# Tuning a minibinder against bilirubin oxidase

A tyrosine on one strand of the target stands out at this site, offering a binder both an aromatic ring to lean on and a backbone to hydrogen bond with. The target is bilirubin oxidase from the Bacteroidota/Chlorobiota group, possibly a single domain of it, and the design was a 66-residue minibinder.

Target sequence: MIKSSFTILSCLLSYIEVFGQQQLFIPDTLSGSTINLTIQNGTKQFYAGAITQTMGINGNLLAPTIILRKHQNVTMNVTNNIDDTTTIHWHGMHVAPENDSGPHITILSGAIWSPTFPILNPAGTHWYHPHLHHKTYNHVQKGIAGFIIVRDSQEAAINLPRAYGIDDFPLAIQTKAFDGNNQIITTETALDTSLMVNGTIKPFHTSPAQVVRYRLLNGSAERLYNIGFSDNRSFYMIASDGGLLTAPVTLTRLLLSPGERAEILVNFTGAESQTVQLMN

Starting binder: MYRYRVKIGDEVFYVEARPTQKSIAQAIVKREGIPKEEVSRFIFFWQEDGRATVLYLDRVYEVERV

Modelled complex:
């Protein structure tokens, strides 16, 4: 049986600007001891025709990447500006239950929820999204999801790529279904054939010709992704849901389950004119 | 100075270095004929027992003080 799969297409012809593929979106960042998040409605043109109704945080789709340091305190000011009740779960974060939004802590339309908590996690890649069974599935499907990156001194002491958006890139991988009017189907379906990375359909990404770091997130509810490159190149897995591995693992494929994160290093030195596809 | 056993694939060699990432990487680049400015591209994953897995581009070195 063939598992559900997706293909990330990265194709750039160096001598001609090509319209019809979209440059990979890289979310803006937030940092510091106070983080302000506004859950809101938005729109996005994914396909020709009707514009798609979306949801996002501090924008029309997805959410900013929150960059935090181990041992800091943070206050997350979450304002709900949609006409529905929602929640925000800090997925992977070591937080007390009173600082995590769920069945007993919901965020009503127009309300502000302001948890304060210390950052206890080691350096790693995590994410945040609505999580209230049967109530918020459509909020996630319409676009509410964002990265959390935790930094610590151990990570800073090694020579990893760490320049966000330059040699250190978040990749939220999702598949979605659209109806005949370009609206996201927000019920469970086997017809989710539209692959996107960071909310970008048919993305292209021009990687610097060096070792780069990708922070992978399976942002799907139910899909397994078997991630690799079209030329079957090796890469190093350097982190899992728990943070940096004790030693890197050389792989050509990486199986990623819903909600799982991994960090990989990929060497593109000497590949200045080459095109490769990230595949599942 | 300490002596380090360095393994890459099936090859083993030894270098002398101070017990710092930079010094160990400097010794490896000299032995391997890698330009010295590449030292900053060596990524060290230290294990609790003092061994290190060291990444340089597509190369994986296993490093152990002896």
């Amino acid at each position: 049986m063939i598992k559900s799969s997706f293909t990330i297409l990265s194709c750039l012809l160096s001598y001609i600007e090509v319209f019809g593929q979209q440059q990979l979106f890289i979310p803006d960042t937030l940092s510091g001891s106070t983080i302000n998040l506004t859950i809101q409605n938005g729109t996005k043109q994914f396909y020709a025709g009707a514009i798609t109704q979306t949801m996002g945080i501090n924008g029309n789709l997805l959410a900013p990447t929150i960059i935090l340091r181990k041992h800091q305190n943070v206050t997350m000011n979450v304002t709900n500006n949609i006409d529905d009740t929602t929640t925000i779960h800090w997925h992977g974060m070591h937080v007390a239950p009173e600082n995590d939004s769920g069945p007993h802590i919901t965020i009503l339309s127009g309300a502000i929820w302001s948890p304060t908590f210390p950052i206890l996690n080691p350096a790693g890649t995590h994410w945040y999204h609505p999580h209230l069974h049967h109530k918020t599935y459509n909020h996630v499907q319409k676009g509410i999801a964002g990265f959390i990156i935790v930094r610590d001194s151990q990570e800073a002491a090694i020579n990893l790529p760490r320049a966000y958006g330059i040699d250190d890139f978040p990749l939220a991988i999702q598949t979605k279904a659209f109806d005949g009017n370009n609206q996201i189907i927000t019920t469970e379906t086997a017809l989710d054939t539209s692959l996107m990375v960071n909310g970008t359909i048919k993305p292209f990404h021009t990687s610097p010709a060096q070792v780069v770091r990708y922070r992978l997130l399976n942002g799907s509810a139910e899909r397994l992704y078997n991630i690799g490159f079209s030329d079957n190149r090796s890469f190093y897995m350097i982190a899992s849901d728990g943070g940096l591995l004790t030693a890197p693992v050389t792989l050509t494929r990486l199986l990623l389950s819903p909600g799982e994160r991994a960090e990989i290093l990929v060497n593109f030195t000497g590949a200045e004119s080459q095109t490769v596809q990230l595949m599942n | 100075m300490y002596r380090y056993r360095v393994k890459i694939g099936d090859e083993v060699f030894y270098v002398e270095a101070r017990p710092t990432q930079k010094s160990i990487a400097q010794a490896i680049v000299k032995r391997e004929g890698i330009p010295k400015e590449e030292v900053s591209r060596f990524i060290f994953f230290w294990q609790e027992d003092g061994r290190a897995t060291v990444l340089y581009l597509d190369r994986v070195y296993e490093v152990e003080r002896v």

All structures and outcomes here came from computational prediction rather than measurement, and real binding may differ.

Initially, the binder's strands lay against target Tyr236, Ile238 and Pro248. One binder loop met Tyr236 and Asn267, while the second helix and third strand reached Asn159. Each mutant was compared with the baseline, meaning the best design up to that point.

## F42Y

Binder Phe42, in a loop, only grazed target Asn159. The predicted verdict on F42Y was that binding held steady. Tyrosine grazed the same residue, so its added hydroxyl apparently found nothing useful to do. The baseline kept Phe42.

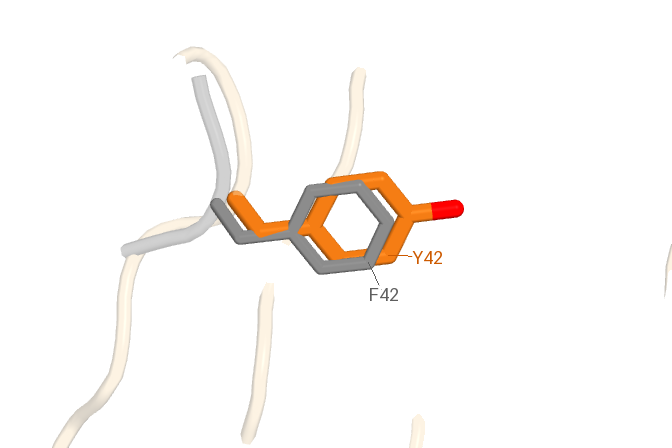
F42Y is shown with the old side chain in gray and the new in orange; target residues, blue in these close-ups, are too distant to appear here. Only one of the repeated predictions is pictured each time, with dashes for its possible hydrogen bonds; a bond that most other predictions lack is treated as absent in the text.

## F45M

Binder Phe45, on the third strand, rested against target Ile238 and Pro248. Predicted binding deteriorated after F45M. Methionine kept both contacts and added Ala247, but a flexible chain probably matched this nonpolar patch less well than a flat, rigid ring. Phe45 stayed.

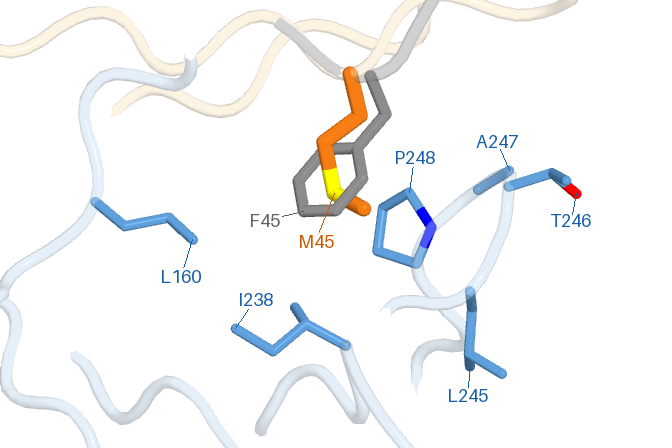
F45M is shown beside target Ile238, Ala247 and Pro248.

## L57S

Binder Leu57, in a loop, made a backbone hydrogen bond to target Tyr236 and leaned on Asn267. Introducing L57S lowered predicted binding. Serine kept the backbone bond and traded the packing for a hydrogen bond to Asn267. However, neighboring binder Asp58 lost its own backbone bond to Tyr236 and its packing against Asn267, suggesting that leucine helped seat the whole loop. The mutation was dropped.

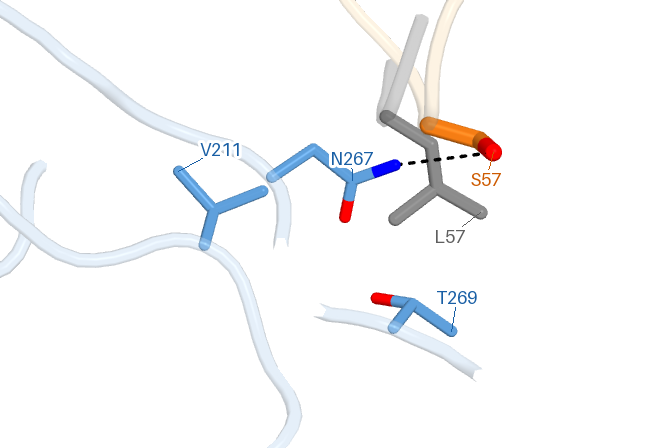
L57S is shown near target Val211, Asn267 and Thr269.

## I43L

Binder Ile43, on the third strand, lay against target Asn159. With I43L, the binder was predicted to hold the target about as firmly. Leucine touched Ile158 instead, so a similarly sized nonpolar side chain seemed to exchange one contact for another of similar value. Ile43 was retained.

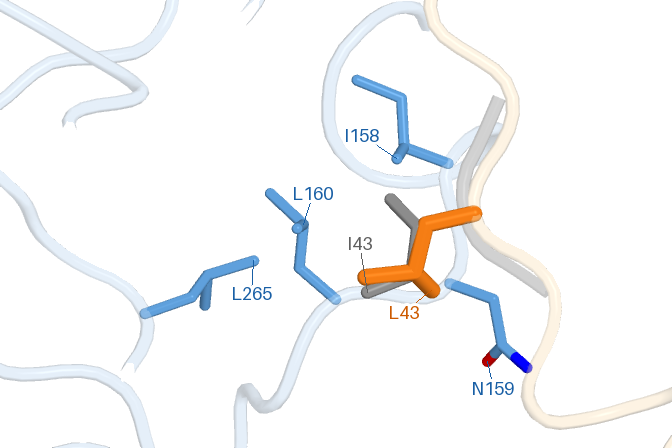
I43L is shown among target Ile158, Asn159, Leu160 and Leu265.

## F45N

This mutant put asparagine where binder Phe45 covered target Ile238 and Pro248. Benchmarked against the baseline, it ranked far lower for predicted binding. No reliable binding arrangement emerged, so its contacts could not be read. A small polar amide would plausibly leave the nonpolar patch poorly covered, and the mutation was discarded.

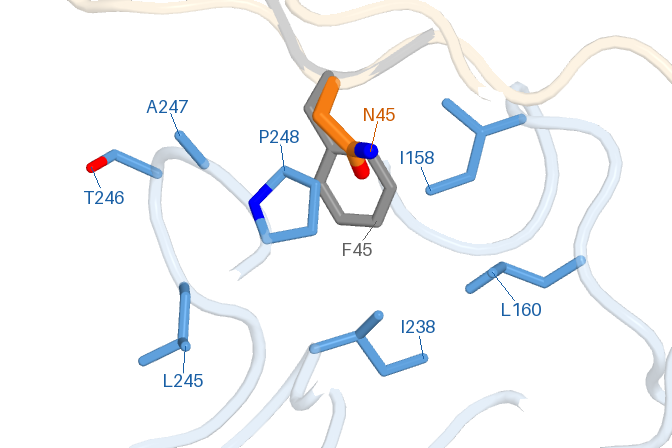
F45N, overlaid on the earlier design's pose, is shown near target Ile238 and Pro248.

## D58N

Binder Asp58, in a loop, bonded through its backbone to target Tyr236, and both hydrogen bonded to and lay against Asn267. Computationally, the D58N mutant bound comparably to the baseline. Asparagine preserved both hydrogen bonds, though not the packing, which suggested that a short polar side chain mattered more than negative charge. The baseline kept Asp58.

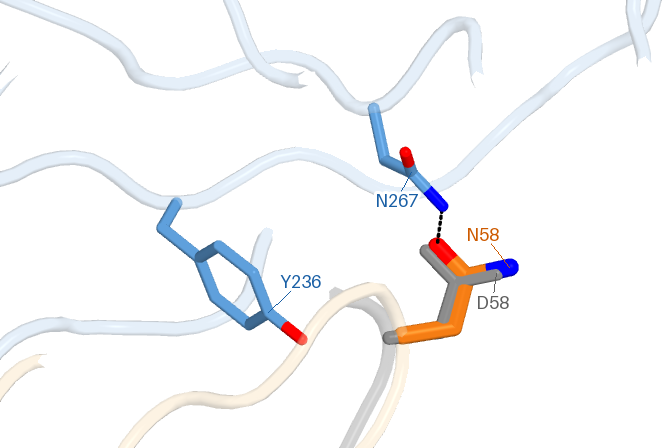
D58N is shown beside target Tyr236 and Asn267.

## D58Y

Here tyrosine replaced binder Asp58, the partner of target Tyr236 and Asn267. The predicted verdict was much worse binding. The mutant could not be placed on the target with confidence. Its bulky ring probably could not reproduce the short-range hydrogen bond available to aspartate or asparagine, and it was not kept.

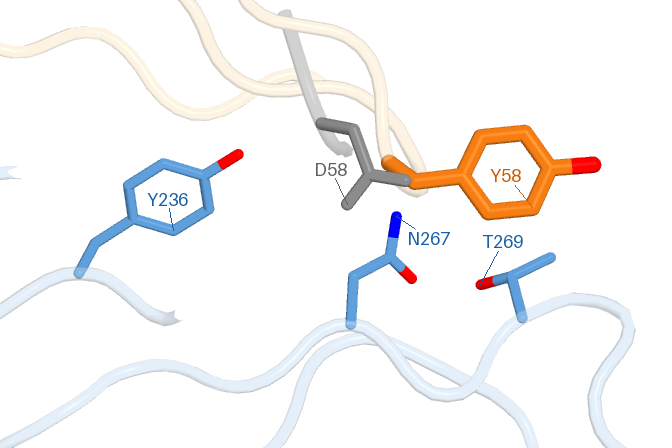
D58Y is shown near target Tyr236, Asn267 and Thr269.

## S40K

Binder Ser40, in the second helix, formed a backbone hydrogen bond to target Asn159. Predicted binding improved after S40K. Lysine made the same bond and no new contact, so the contacts did not explain the gain. Lysine generally suits helices better than serine and may have steadied this segment. S40K entered the baseline.

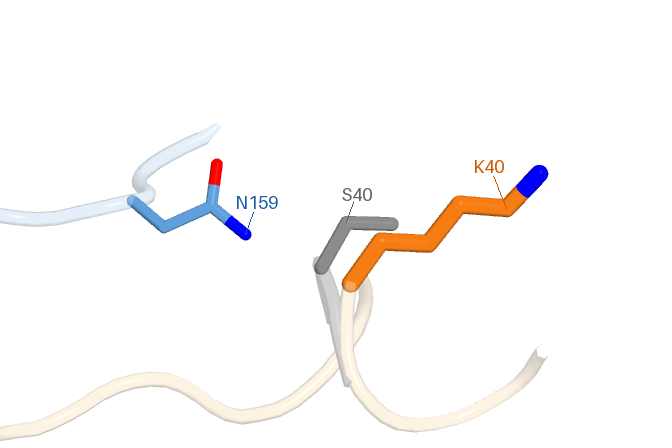
S40K is shown next to target Asn159.

## F42L

Leucine next replaced binder Phe42, which lightly brushed target Asn159. Introducing F42L left predicted binding essentially intact. Leucine had no lasting contact with the target; together with the tyrosine result, this suggested that the ring contributed little. The baseline was unchanged.

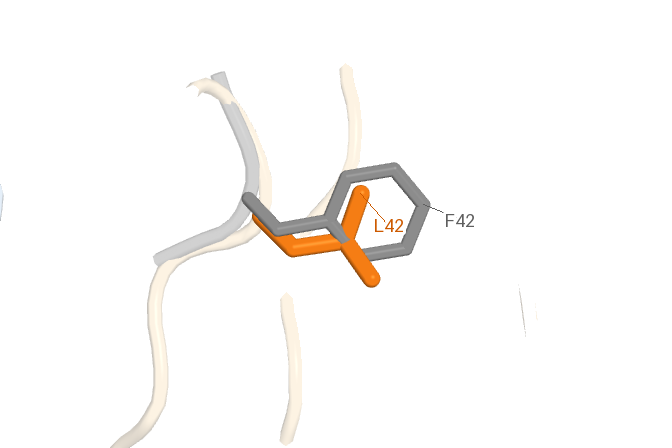
F42L is shown with no target residue near enough to draw.

## Q21L

Binder Gln21, in the first helix, had no persistent contact with the target. With Q21L, the binder was predicted to hold the target less firmly. Leucine just reached target Ala157. Elsewhere, binder Phe42 gained a backbone hydrogen bond to Asn159 and Phe45 gained contact with Thr246, while Ile43 lost its contact with Asn159. The binder may have shifted unfavorably, though these mixed changes gave no clear cause. The mutation was set aside.

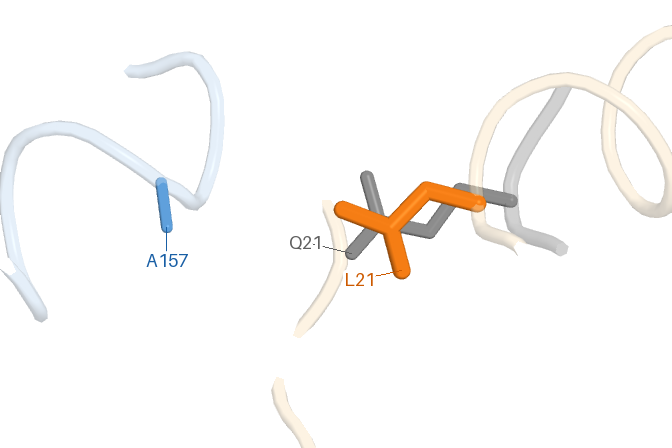
Q21L is shown near target Ala157.

## Q21D

This mutant placed aspartate at binder Gln21, which made no regular target contact. Measured against the baseline's prediction, it ranked higher for binding. Aspartate also stayed clear of the target, while binder Phe42 gained a backbone hydrogen bond to Asn159. That bond had appeared with Q21L too, so it could not explain the gain by itself. An indirect effect on the helix or on charge balance was possible. Q21D joined S40K in the baseline.

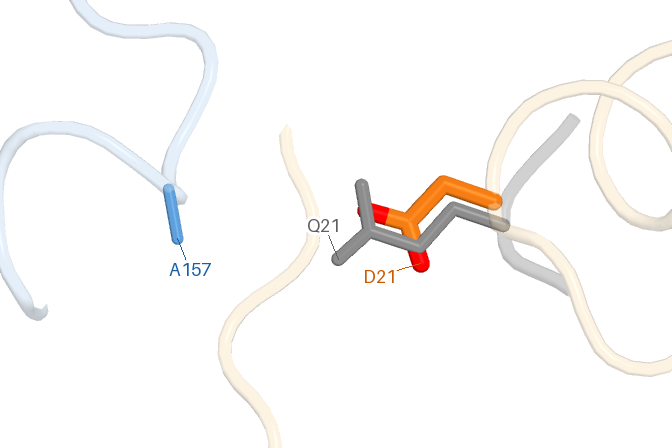
Q21D is shown near target Ala157.

## D58I

Isoleucine replaced binder Asp58, which hydrogen bonded to target Tyr236 and Asn267. Computationally, the D58I mutant bound far less favorably than the baseline. The backbone bond to Tyr236 survived, but both the hydrogen bond and the packing with Asn267 disappeared. A branched hydrocarbon cannot pair with an amide, and it may also have strained the loop. Asp58 stayed.

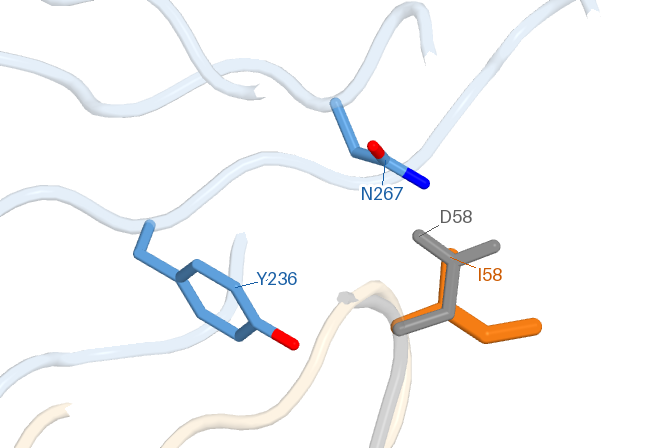
D58I is shown beside target Tyr236 and Asn267.

## F45Y

In the current baseline, binder Phe45 touched target Ile158 as well as Ile238 and Pro248. The predicted verdict on F45Y was that binding worsened. Tyrosine kept Ile158 and Pro248 but lost Ile238, while binder Gln47 gained a hydrogen bond to the backbone of target Thr246. The hydroxyl probably displaced the ring from its nonpolar seat, at a cost the new bond did not repay. The mutation was not adopted.

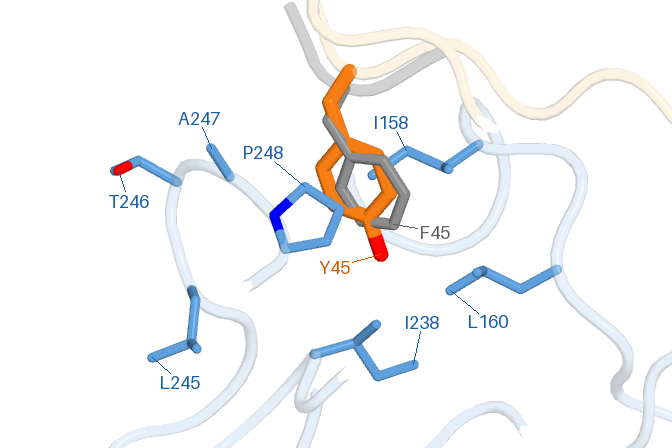
F45Y is shown among target Ile158, Ile238, Thr246 and Pro248.

## F45I

Isoleucine was then tried in place of binder Phe45, against target Ile158, Ile238 and Pro248. Predicted binding deteriorated sharply after F45I, and no dependable placement on the target was found. Hydrophobicity alone was apparently insufficient: isoleucine is shorter and branches near the backbone, so it likely could not span the patch. Phe45 remained.

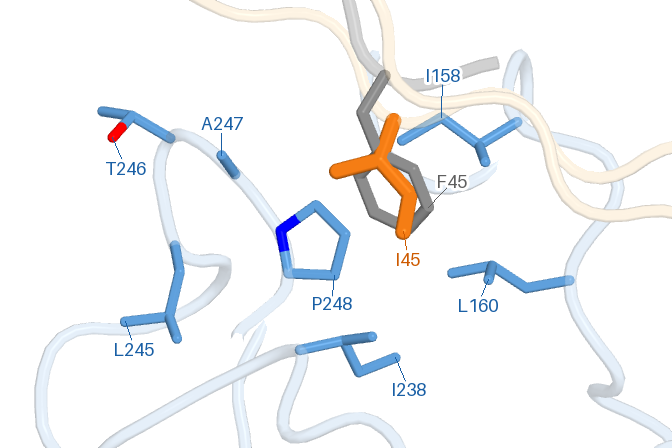
F45I is shown near target Ile158, Ile238 and Pro248.

## R41K

Binder Arg41, in the second helix, made glancing contact with target Asn159 and Thr269. Introducing R41K left predicted binding about the same. Lysine kept the positive charge and still brushed Asn159, so losing the faint Thr269 contact seemed unimportant. The baseline retained Arg41.

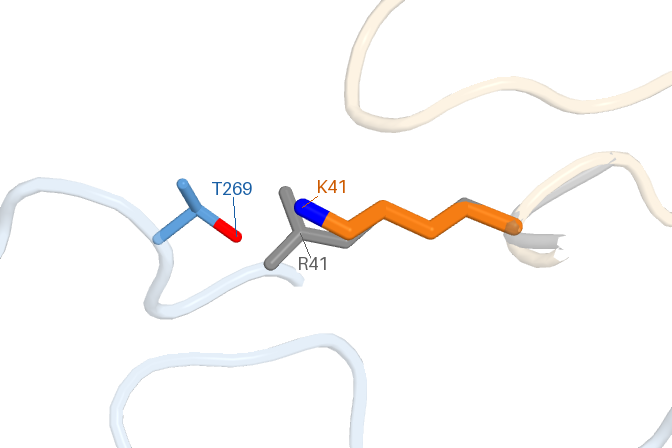
R41K is shown near target Thr269.

## The final design

The best design carried S40K and Q21D. It ranked far above the starting binder for predicted binding, and its interface was modelled with confidence.

Final binder: MYRYRVKIGDEVFYVEARPTDKSIAQAIVKREGIPKEEVKRFIFFWQEDGRATVLYLDRVYEVERV

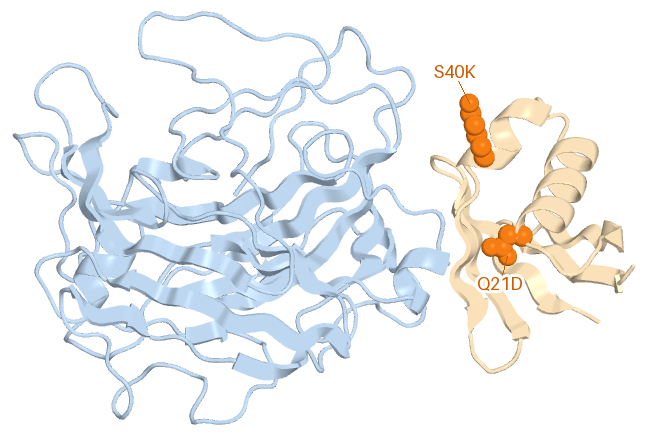
The final complex is shown with the target in pale blue, the binder in pale orange, and the S40K and Q21D side chains as orange spheres.

## What this target wants from a binder

The predictions favored phenylalanine at binder position 45, spanning target Ile158, Ile238 and Pro248. Methionine and tyrosine fared worse there, and asparagine and isoleucine far worse. Binder Thr53, Leu55 and Val60 extended the packing over target Pro248 and Tyr236, although they were never varied.

In the binder loop that bonded to Tyr236, the predictions favored leucine over serine at 57. Position 58 called for a short polar residue, aspartate or asparagine, able to hydrogen bond with target Asn267. Tyrosine and isoleucine were substitutions to avoid there.

Around target Asn159, the hydrogen bonds came from the binder's backbone at 40 and 42, and conservative swaps at 41, 42 and 43 made little predicted difference. The predictions also favored lysine at 40 and aspartate at 21, while disfavoring leucine at 21. Neither gain came from a new contact by the mutated side chain, so positions beside the interface deserved attention too.